Interviewer: The target is a DUF2187 domain-containing protein from Bacillus, possibly just one domain of it, and the binder is a 94-residue minibinder.

Target sequence: MQAKIGETIVFERDGMEITGIVIKKYERSILIEIVTVMGGDFPYDRTVVNHKKYRLCIDKNKWETFYV

Starting design: QVEYEVTDDDLIDLFGDQGARIAMPTDELNDLLEETAESAESRRLRRSLRRRSARARRTGRPVPFPSRASSQVFALVALPNGLVVILPASELRQ

The two are predicted to dock like this:
């Protein structure tokens, strides 16, 4: 699943959790404007992330199980 | 399939007309530069970026990247941790 322009994604790089907003889509990757960096120092404005390495941040839905 | 192509405008977005600092793993840059390009100008730009990125890695020194489509002069810097950084050349004097 590929993020769309304007969506927020999260990925990990070098032990950091980085979030950003998709600016551009490429065939294999996305360009993002970085919003937050957690767990380290990544002092840059933009980066490129492969489609296989990020998740959409809109996934705040609760997960329910059928056991109860 | 026009929405996934890399053009001069897309590469300008990498650099930003406001002088954004961009950092990515070398493998991600290489993958981006090897994608299908629809114009001869885009292919020339990609070949230039590939050569300059390789030179930055070989020498360890910043490599200027002047763009005819932008008034900005950019620099490519290969960091020891495997990142390639693209930023306005003026920032290297700080």
């Amino acid at each position: 699943m590929q993020a769309k322009i304007g969506e927020t994604i999260v990925f990990e790089r070098d032990g950091m959790e980085i979030t950003g907003i998709v600016i551009k889509k490429y065939e294999r990757s996305i360009l993002i404007e970085i919003v937050t960096v957690m767990g380290g120092d990544f002092p840059y404005d933009r980066t490129v992330v492969n489609h296989k390495k990020y998740r959409l941040c809109i996934d705040k839905n609760k997960w329910e199980t059928f056991y109860v | 399939q026009v929405e996934y192509e890399v053009t001069d405008d897309d590469l300008i977005d990498l650099f930003g007309d406001q002088g954004a600092r961009i950092a990515m793993p070398t493998d991600e840059l290489n993958d981006l530069l090897e994608e299908t390009a629809e114009s001869a100008e885009s292919r020339r730009l990609r070949r230039s970026l590939r050569r300059r990125s390789a030179r930055a890695r070989r020498t360890g020194r910043p490599v200027p990247f002047p763009s005819r489509a932008s008034s900005q002069v950019f620099a490519l810097v290969a960091l020891p941790n495997g990142l390639v950084v693209i930023l306005p050349a003026s920032e290297l004097r700080q």

What does the site look like?

Designer: It spans strands and loops. Target residues Tyr44 to Val48 lie along the binder's first strand, while target Lys24, Tyr26, Arg28, Asn50 and Lys53 face its first two helices. The structures are all models, so every effect on binding is computed rather than measured.

Interviewer: Each variant alters the binder and is compared with the incumbent, the best design so far. Is tyrosine 4 to glutamate with leucine 32 to tryptophan worth pursuing?

Designer: No, it is predicted to bind worse. Binder position 4, in a loop, loses its faint contact with target Lys25 to Glu27. In the second helix, tryptophan rests on target Tyr26 just as leucine does, so the larger ring finds no new partner. The contacts don't clearly explain the decline.

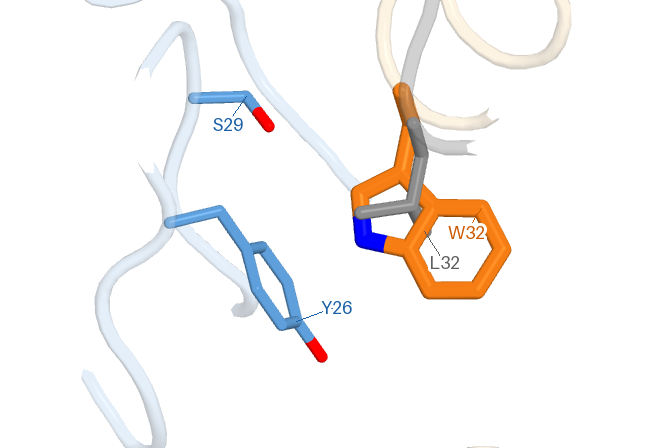
Leucine 32 to tryptophan near target Tyr26 and Ser29, with the old side chain gray, the new one orange and target residues blue. Dashes in these pictures mark polar contacts in a single prediction; the description keeps to bonds found in a majority of the models.

Interviewer: Would glycine 16 to glutamine, glutamate 28 to leucine and glutamate 35 to leucine help or hurt?

Designer: Hurt badly, in the prediction, and the pose shifts. Binder Glu28 forms a salt bridge with target Lys53 and a hydrogen bond to the Asn50 backbone, while binder Glu35 bonds to the backbone of target Glu27 and Arg28. Leucines keep some packing but cannot make those bonds, a likely cost. Position 16 also stops grazing target Arg46.

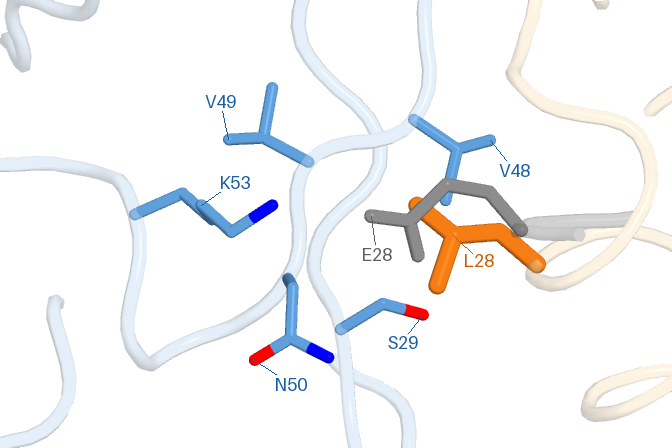
Glutamate 28 to leucine, with target Val49, Asn50 and Lys53.

Interviewer: Tighter or looser after tyrosine 4 to phenylalanine, leucine 14 to asparagine and leucine 79 to isoleucine?

Designer: Much looser, as modelled. In the first helix, Asn14 hydrogen-bonds to target Lys24, but binder Asp10 loses its salt bridge to that lysine. Leucine's light contact with target Tyr26, Leu31 and Val48 goes too, and that greasy patch may suit asparagine poorly. Phe4 has no steady partner, and position 79 still just brushes target Tyr44.

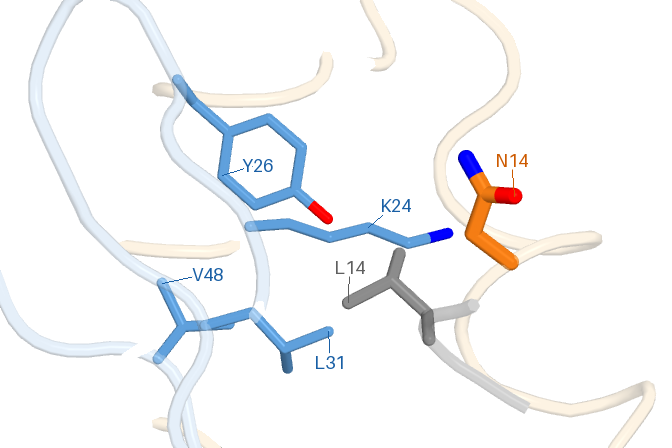
Leucine 14 to asparagine, with target Lys24, Tyr26, Leu31 and Val48.

Interviewer: Can arginine 21 to isoleucine, alanine 23 to lysine and glutamate 28 to aspartate out-bind the incumbent?

Designer: No, the variant is predicted to fall far short, with no reliable placement on the target. Binder Arg21 and Ala23 pair backbone to backbone with target Asp45 and Arg46, like neighbouring strands in a sheet. A long lysine may not fit where alanine meets target Tyr44, though any of the substitutions could contribute.

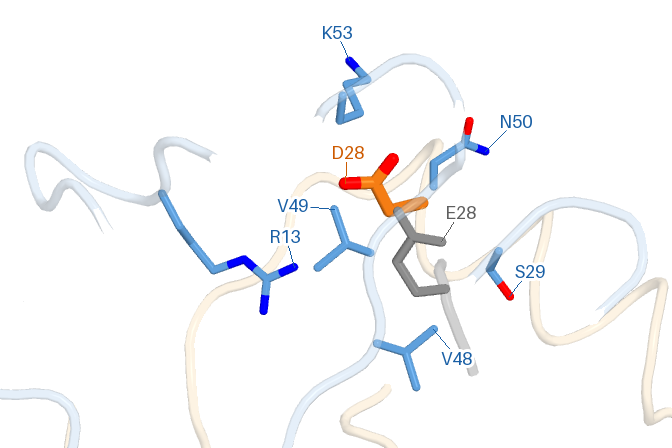
Glutamate 28 to aspartate, with target Arg13, Asn50 and Lys53.

Interviewer: Is aspartate 13 to glutamine with valine 85 to glutamine worth pursuing?

Designer: No, its computed binding is worse. Neutral Gln13 gives up the salt bridge to target Lys24 and a backbone hydrogen bond with Arg46. In the fourth strand, Val85 sits against target Tyr44, which polar glutamine hardly reaches. Extra packing around the second helix apparently doesn't compensate.

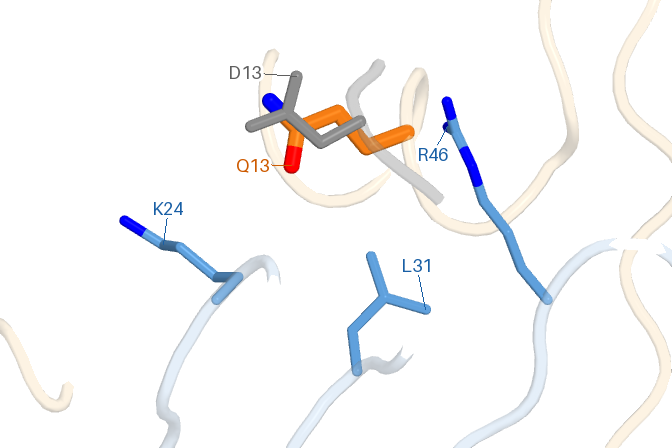
Aspartate 13 to glutamine, with target Lys24, Leu31 and Arg46.

Interviewer: Would methionine 24 to glutamate and aspartate 31 to alanine help or hurt?

Designer: Hurt greatly, by prediction, leaving no dependable pose. Binder Met24 lies against target Val48, a nonpolar neighbour that offers a carboxylate nothing. Alanine also cannot keep binder Asp31's salt bridge with target Arg28. Either loss could matter.

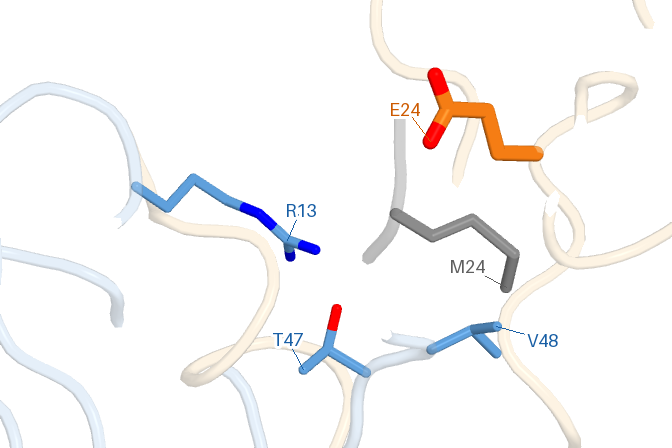
Methionine 24 to glutamate, overlaid on the incumbent's pose, with target Arg13, Thr47 and Val48.

Interviewer: Tighter or looser after tyrosine 4 to leucine, valine 6 to methionine and glutamate 28 to tryptophan?

Designer: Far looser is the expectation, and the docking becomes uncertain. Binder positions 4 and 6 have little or no target contact, so I suspect Trp28, which puts a bulky neutral ring where an acid meets target Lys53.

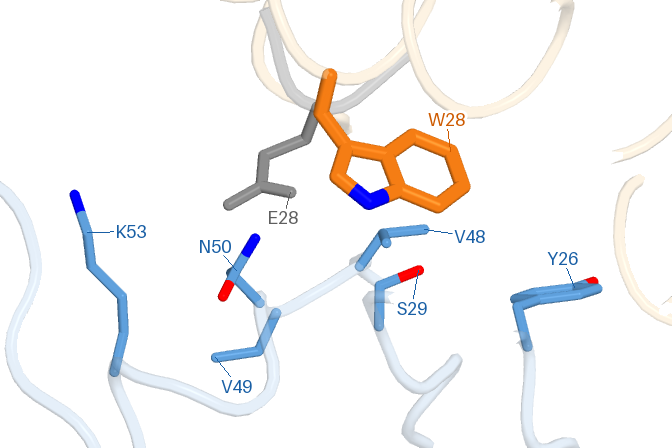
Glutamate 28 to tryptophan, with target Val48, Asn50 and Lys53.

Interviewer: Can isoleucine 22 to valine with aspartate 31 to lysine out-bind the incumbent?

Designer: No, it falls far short in the model, with no trustworthy pose. Valine trims the strand residue that leans on target Arg46. Lysine puts a positive charge where aspartate pairs with target Arg28, and repulsion there seems the likelier problem.

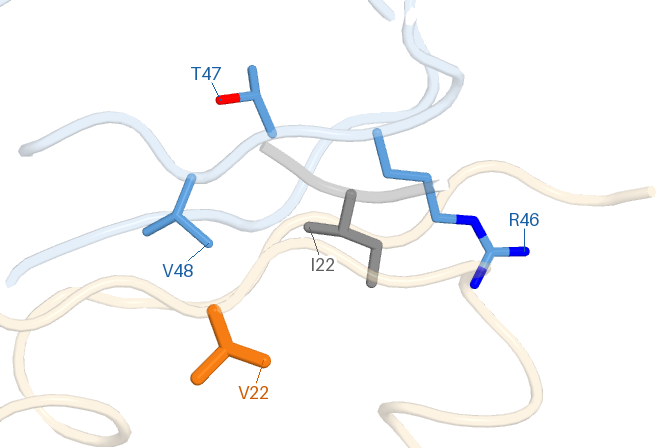
Isoleucine 22 to valine, overlaid on the incumbent's pose, with target Arg46, Thr47 and Val48.

Interviewer: Is the variant with arginine 21 to histidine, proline 25 to tyrosine and glutamate 35 to tyrosine worth pursuing?

Designer: No, predicted binding is much worse, and its placement is unresolved. Binder Arg21 belongs to the strand pairing, Pro25 nestles against target Arg13, and Glu35 holds the target loop at Glu27 and Arg28. Aromatic rings may crowd these spots, but their effects can't be separated.

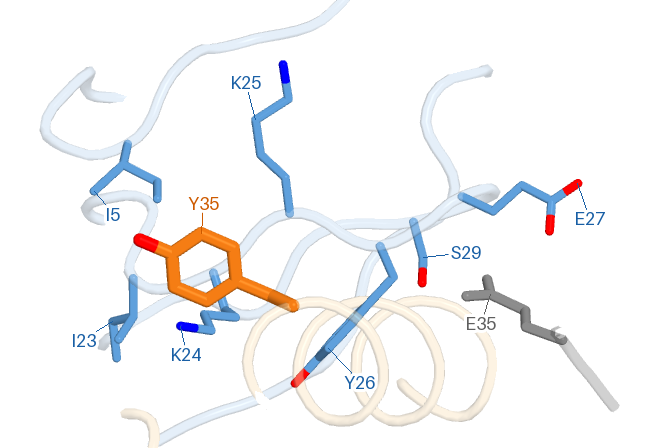
Glutamate 35 to tyrosine, overlaid on the incumbent's pose, with target Tyr26, Glu27 and Ser29.

Interviewer: Would arginine 21 to glutamine and glutamate 28 to leucine help or hurt?

Designer: Hurt severely, the model suggests, with no convincing complex. Leucine again removes the charge facing target Lys53. Glutamine could in principle keep Arg21's backbone bonds, but loses a positive charge near target Asp45, which may also count.

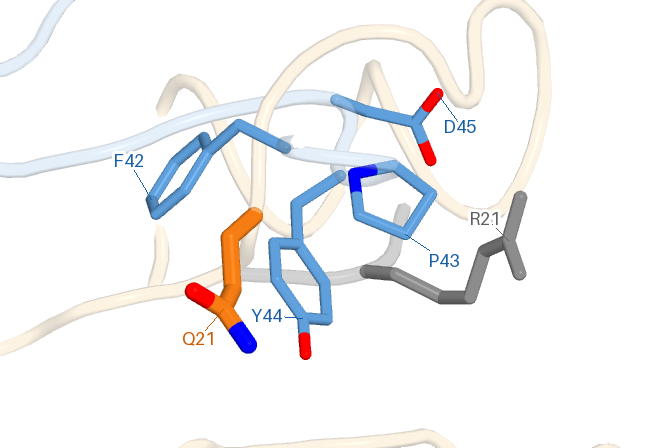
Arginine 21 to glutamine, overlaid on the incumbent's pose, with target Tyr44 and Asp45.

Interviewer: Tighter or looser after glutamate 3 to proline, glycine 19 to proline and isoleucine 22 to valine?

Designer: Tighter, as predicted, so this becomes the incumbent. Val22 keeps the packing on target Arg46, and binder Glu35 adds packing on target Arg28. Neither loop position has a steady target contact before or after, though prolines might stiffen the binder. Since valine is tolerated here, Lys31 looks more responsible for the earlier setback.

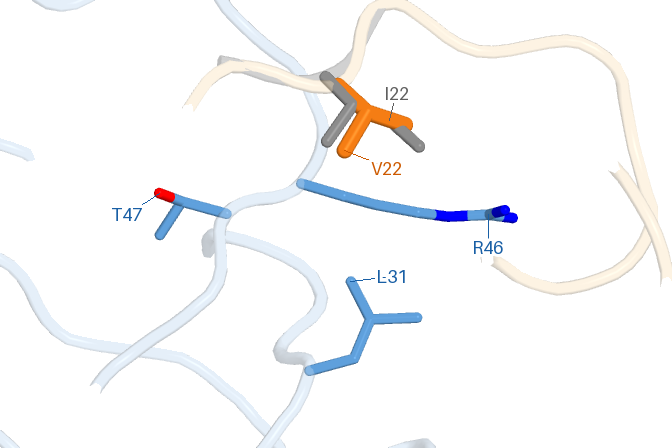
Isoleucine 22 to valine, with target Leu31, Arg46 and Thr47.

Interviewer: Can aspartate 10 to alanine with alanine 54 to aspartate out-bind that new incumbent?

Designer: Yes, it is predicted to, and both substitutions carry forward. Binder Asp10 has already lost steady contact in the incumbent, and neither Ala10 nor position 54, in the third helix, holds the target. Binder Glu34 gains a salt bridge to target Arg28, so the benefit may be indirect.

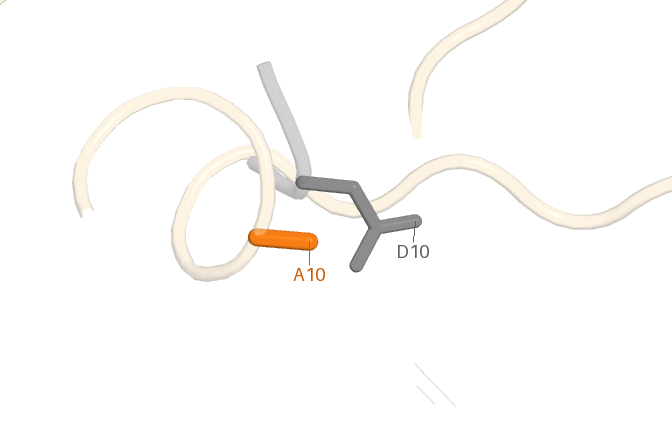
Aspartate 10 to alanine, with no target residue close enough to be drawn.

Interviewer: Is proline 25 to alanine with leucine 87 to glutamine worth pursuing?

Designer: No, modelled binding is worse. Alanine scarcely reaches target Arg13, where the proline ring packs, and binder Glu35 loses its packing on target Arg28, despite new contacts from binder Glu28 and Asp31. Position 87 has no steady partner on the target either way, so any effect there might come through the binder's fold.

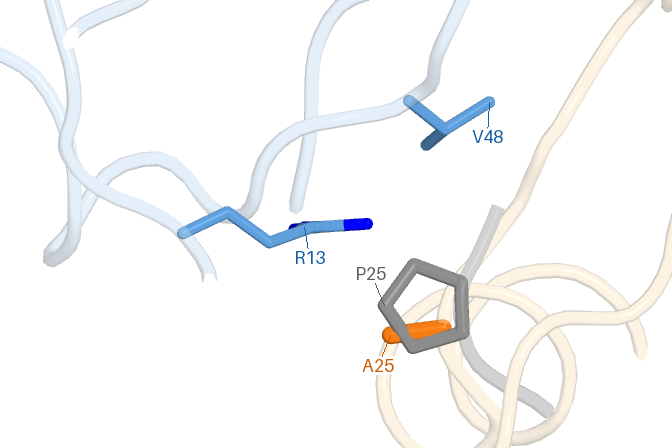
Proline 25 to alanine, with target Arg13 and Val48.

Interviewer: Would aspartate 13 to serine and glutamate 28 to aspartate help or hurt?

Designer: Neither, really. Predicted binding is about the same, and the incumbent stays. Binder Asp13 now makes just a backbone hydrogen bond with target Lys24, which serine preserves. The shorter Asp28 leaves target Asn50 and Lys53 but forms a salt bridge with Arg13. An acid there can apparently switch partners, which points to the strand substitutions in the earlier Asp28 variant.

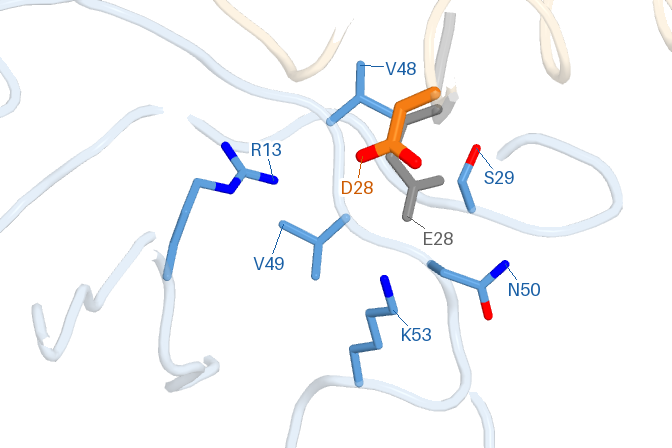
Glutamate 28 to aspartate, with target Arg13, Asn50 and Lys53.

Interviewer: Tighter or looser after leucine 14 to alanine and aspartate 31 to asparagine?

Designer: Much looser, computationally. Ala14 keeps the backbone hydrogen bond with target Tyr26, and position 31 still skims target Arg28 and Asn50. Binder Glu35 loses its packing on Arg28, but the contacts hardly explain so large a drop. Lost hydrophobic bulk or lost negative charge might.

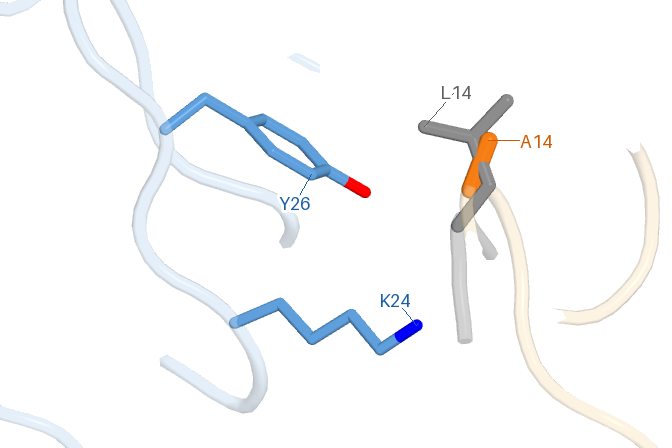
Leucine 14 to alanine, with target Lys24 and Tyr26.

Interviewer: Can arginine 21 to asparagine, valine 22 to glutamate and alanine 23 to glutamate out-bind the incumbent?

Designer: No, it is expected to fall far short, and no clear pose emerges. This rewrites the strand that packs against target Tyr44 and Arg46. Acids might seem attractive near arginine, but they replace small nonpolar groups and could be repelled by target Asp45.

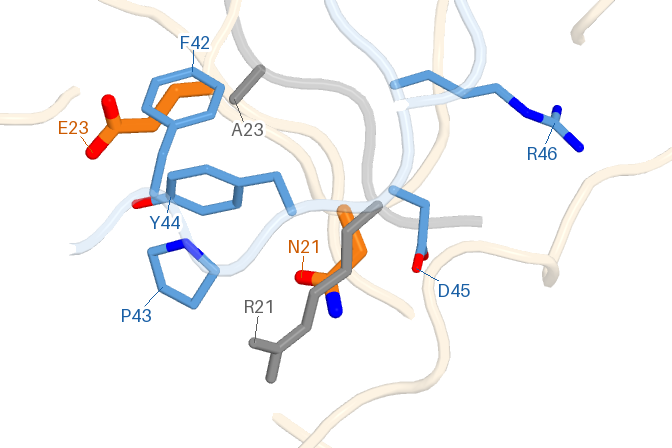
Alanine 23 to glutamate and arginine 21 to asparagine, overlaid on the incumbent's pose, with target Tyr44, Asp45 and Arg46.

Interviewer: Is the variant with isoleucine 12 to threonine, alanine 23 to glycine and valine 85 to isoleucine worth pursuing?

Designer: No, the prediction is far worse, without a credible pose. Binder Ala23 and Val85 both touch target Tyr44. Glycine removes a methyl group and may loosen the strand, while isoleucine adds bulk. Binder Ile12 only grazes target Lys24, but could support the fold.

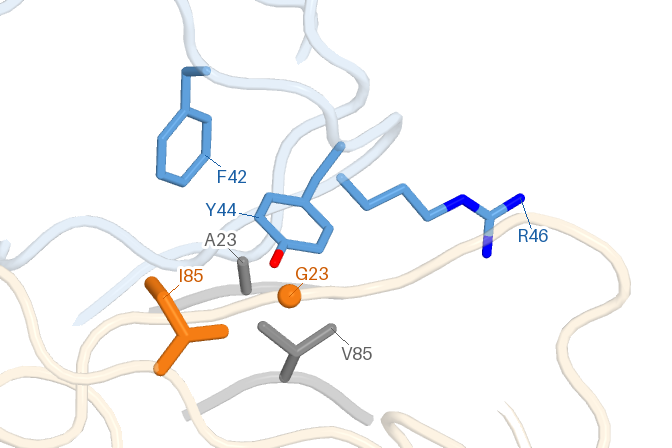
Alanine 23 to glycine and valine 85 to isoleucine, with target Phe42, Tyr44 and Arg46.

Interviewer: Would phenylalanine 15 to leucine and alanine 23 to asparagine help or hurt?

Designer: Hurt a great deal, as computed, and the binder has no assured position. Binder Phe15 makes a backbone hydrogen bond with target Arg46, and its ring may help hold that geometry. Asparagine brings a larger, polar group to alanine's place against target Tyr44. Either could disturb the interface.

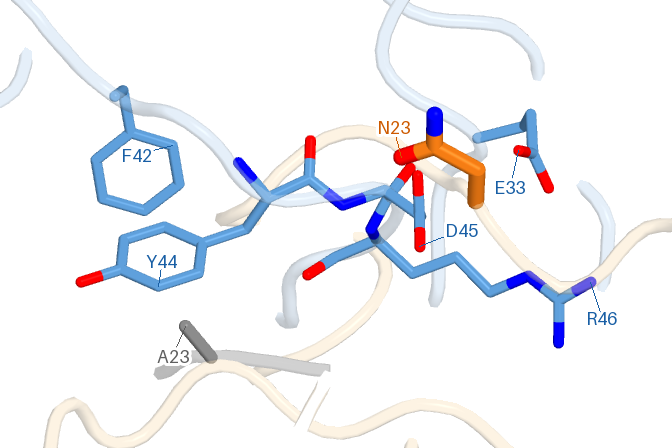
Alanine 23 to asparagine, overlaid on the incumbent's pose, with target Phe42, Tyr44 and Arg46.

Interviewer: Tighter or looser after glutamate 35 to aspartate, serine 42 to arginine and valine 85 to threonine?

Designer: Far looser, the model predicts. Asp35 keeps the bonds to the target backbone and gains a salt bridge with Arg28, but no longer packs on Tyr26 or Arg28. Thr85 loses target Tyr44, although binder Leu79 now packs there. Position 42, in the third helix, has no steady contact either way. Lost packing on the target's tyrosines is a plausible cause.

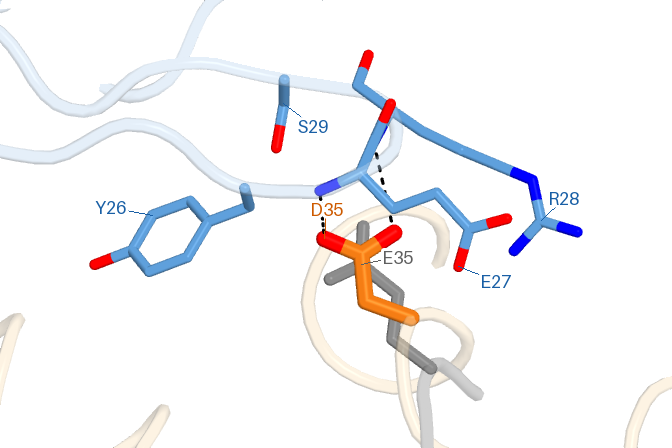
Glutamate 35 to aspartate, with target Tyr26, Glu27 and Arg28.

Interviewer: Which design comes out best overall?

Designer: The one combining glutamate 3 to proline, aspartate 10 to alanine, glycine 19 to proline, isoleucine 22 to valine and alanine 54 to aspartate. It is predicted to bind better than the start, with a confidently modelled interface.

Final design: QVPYEVTDDALIDLFGDQPARVAMPTDELNDLLEETAESAESRRLRRSLRRRSDRARRTGRPVPFPSRASSQVFALVALPNGLVVILPASELRQ

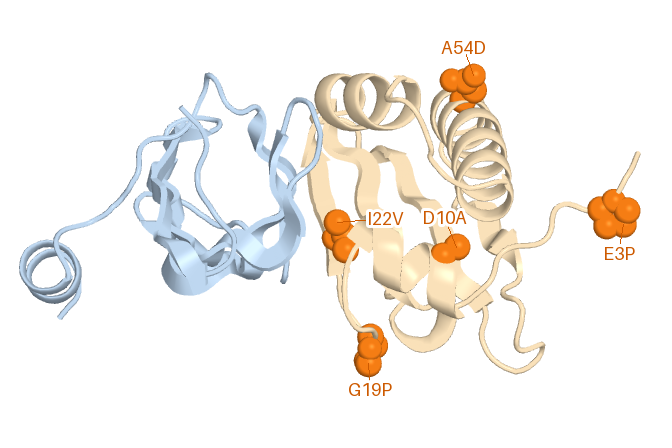
The whole final complex, with the target pale blue, the binder pale orange and side chains that differ from the start as orange spheres.

Interviewer: What does this target want from a binder?

Designer: The predictions favor a strand paired with target Asp45 and Arg46, with binder Arg21 retained, valine or isoleucine at 22 and a small alanine at 23. Around it they favor nonpolar packing, with binder Met24 on target Val48, Pro25 on Arg13, Leu32 on Tyr26, Leu83 on Phe42 and Val85 on Tyr44. They also favor keeping binder Leu14 and Phe15, and acids near the target's basic residues: glutamate or aspartate at binder position 28, with Asp31, Glu34 and Glu35 near target Arg28.

Most substitutions come in groups, so individual roles remain inferences. Still, the predictions argue against replacing binder Ala23, making positions 24 or 85 polar, shortening Glu35, or removing the negative charge at 28, 31 or 35.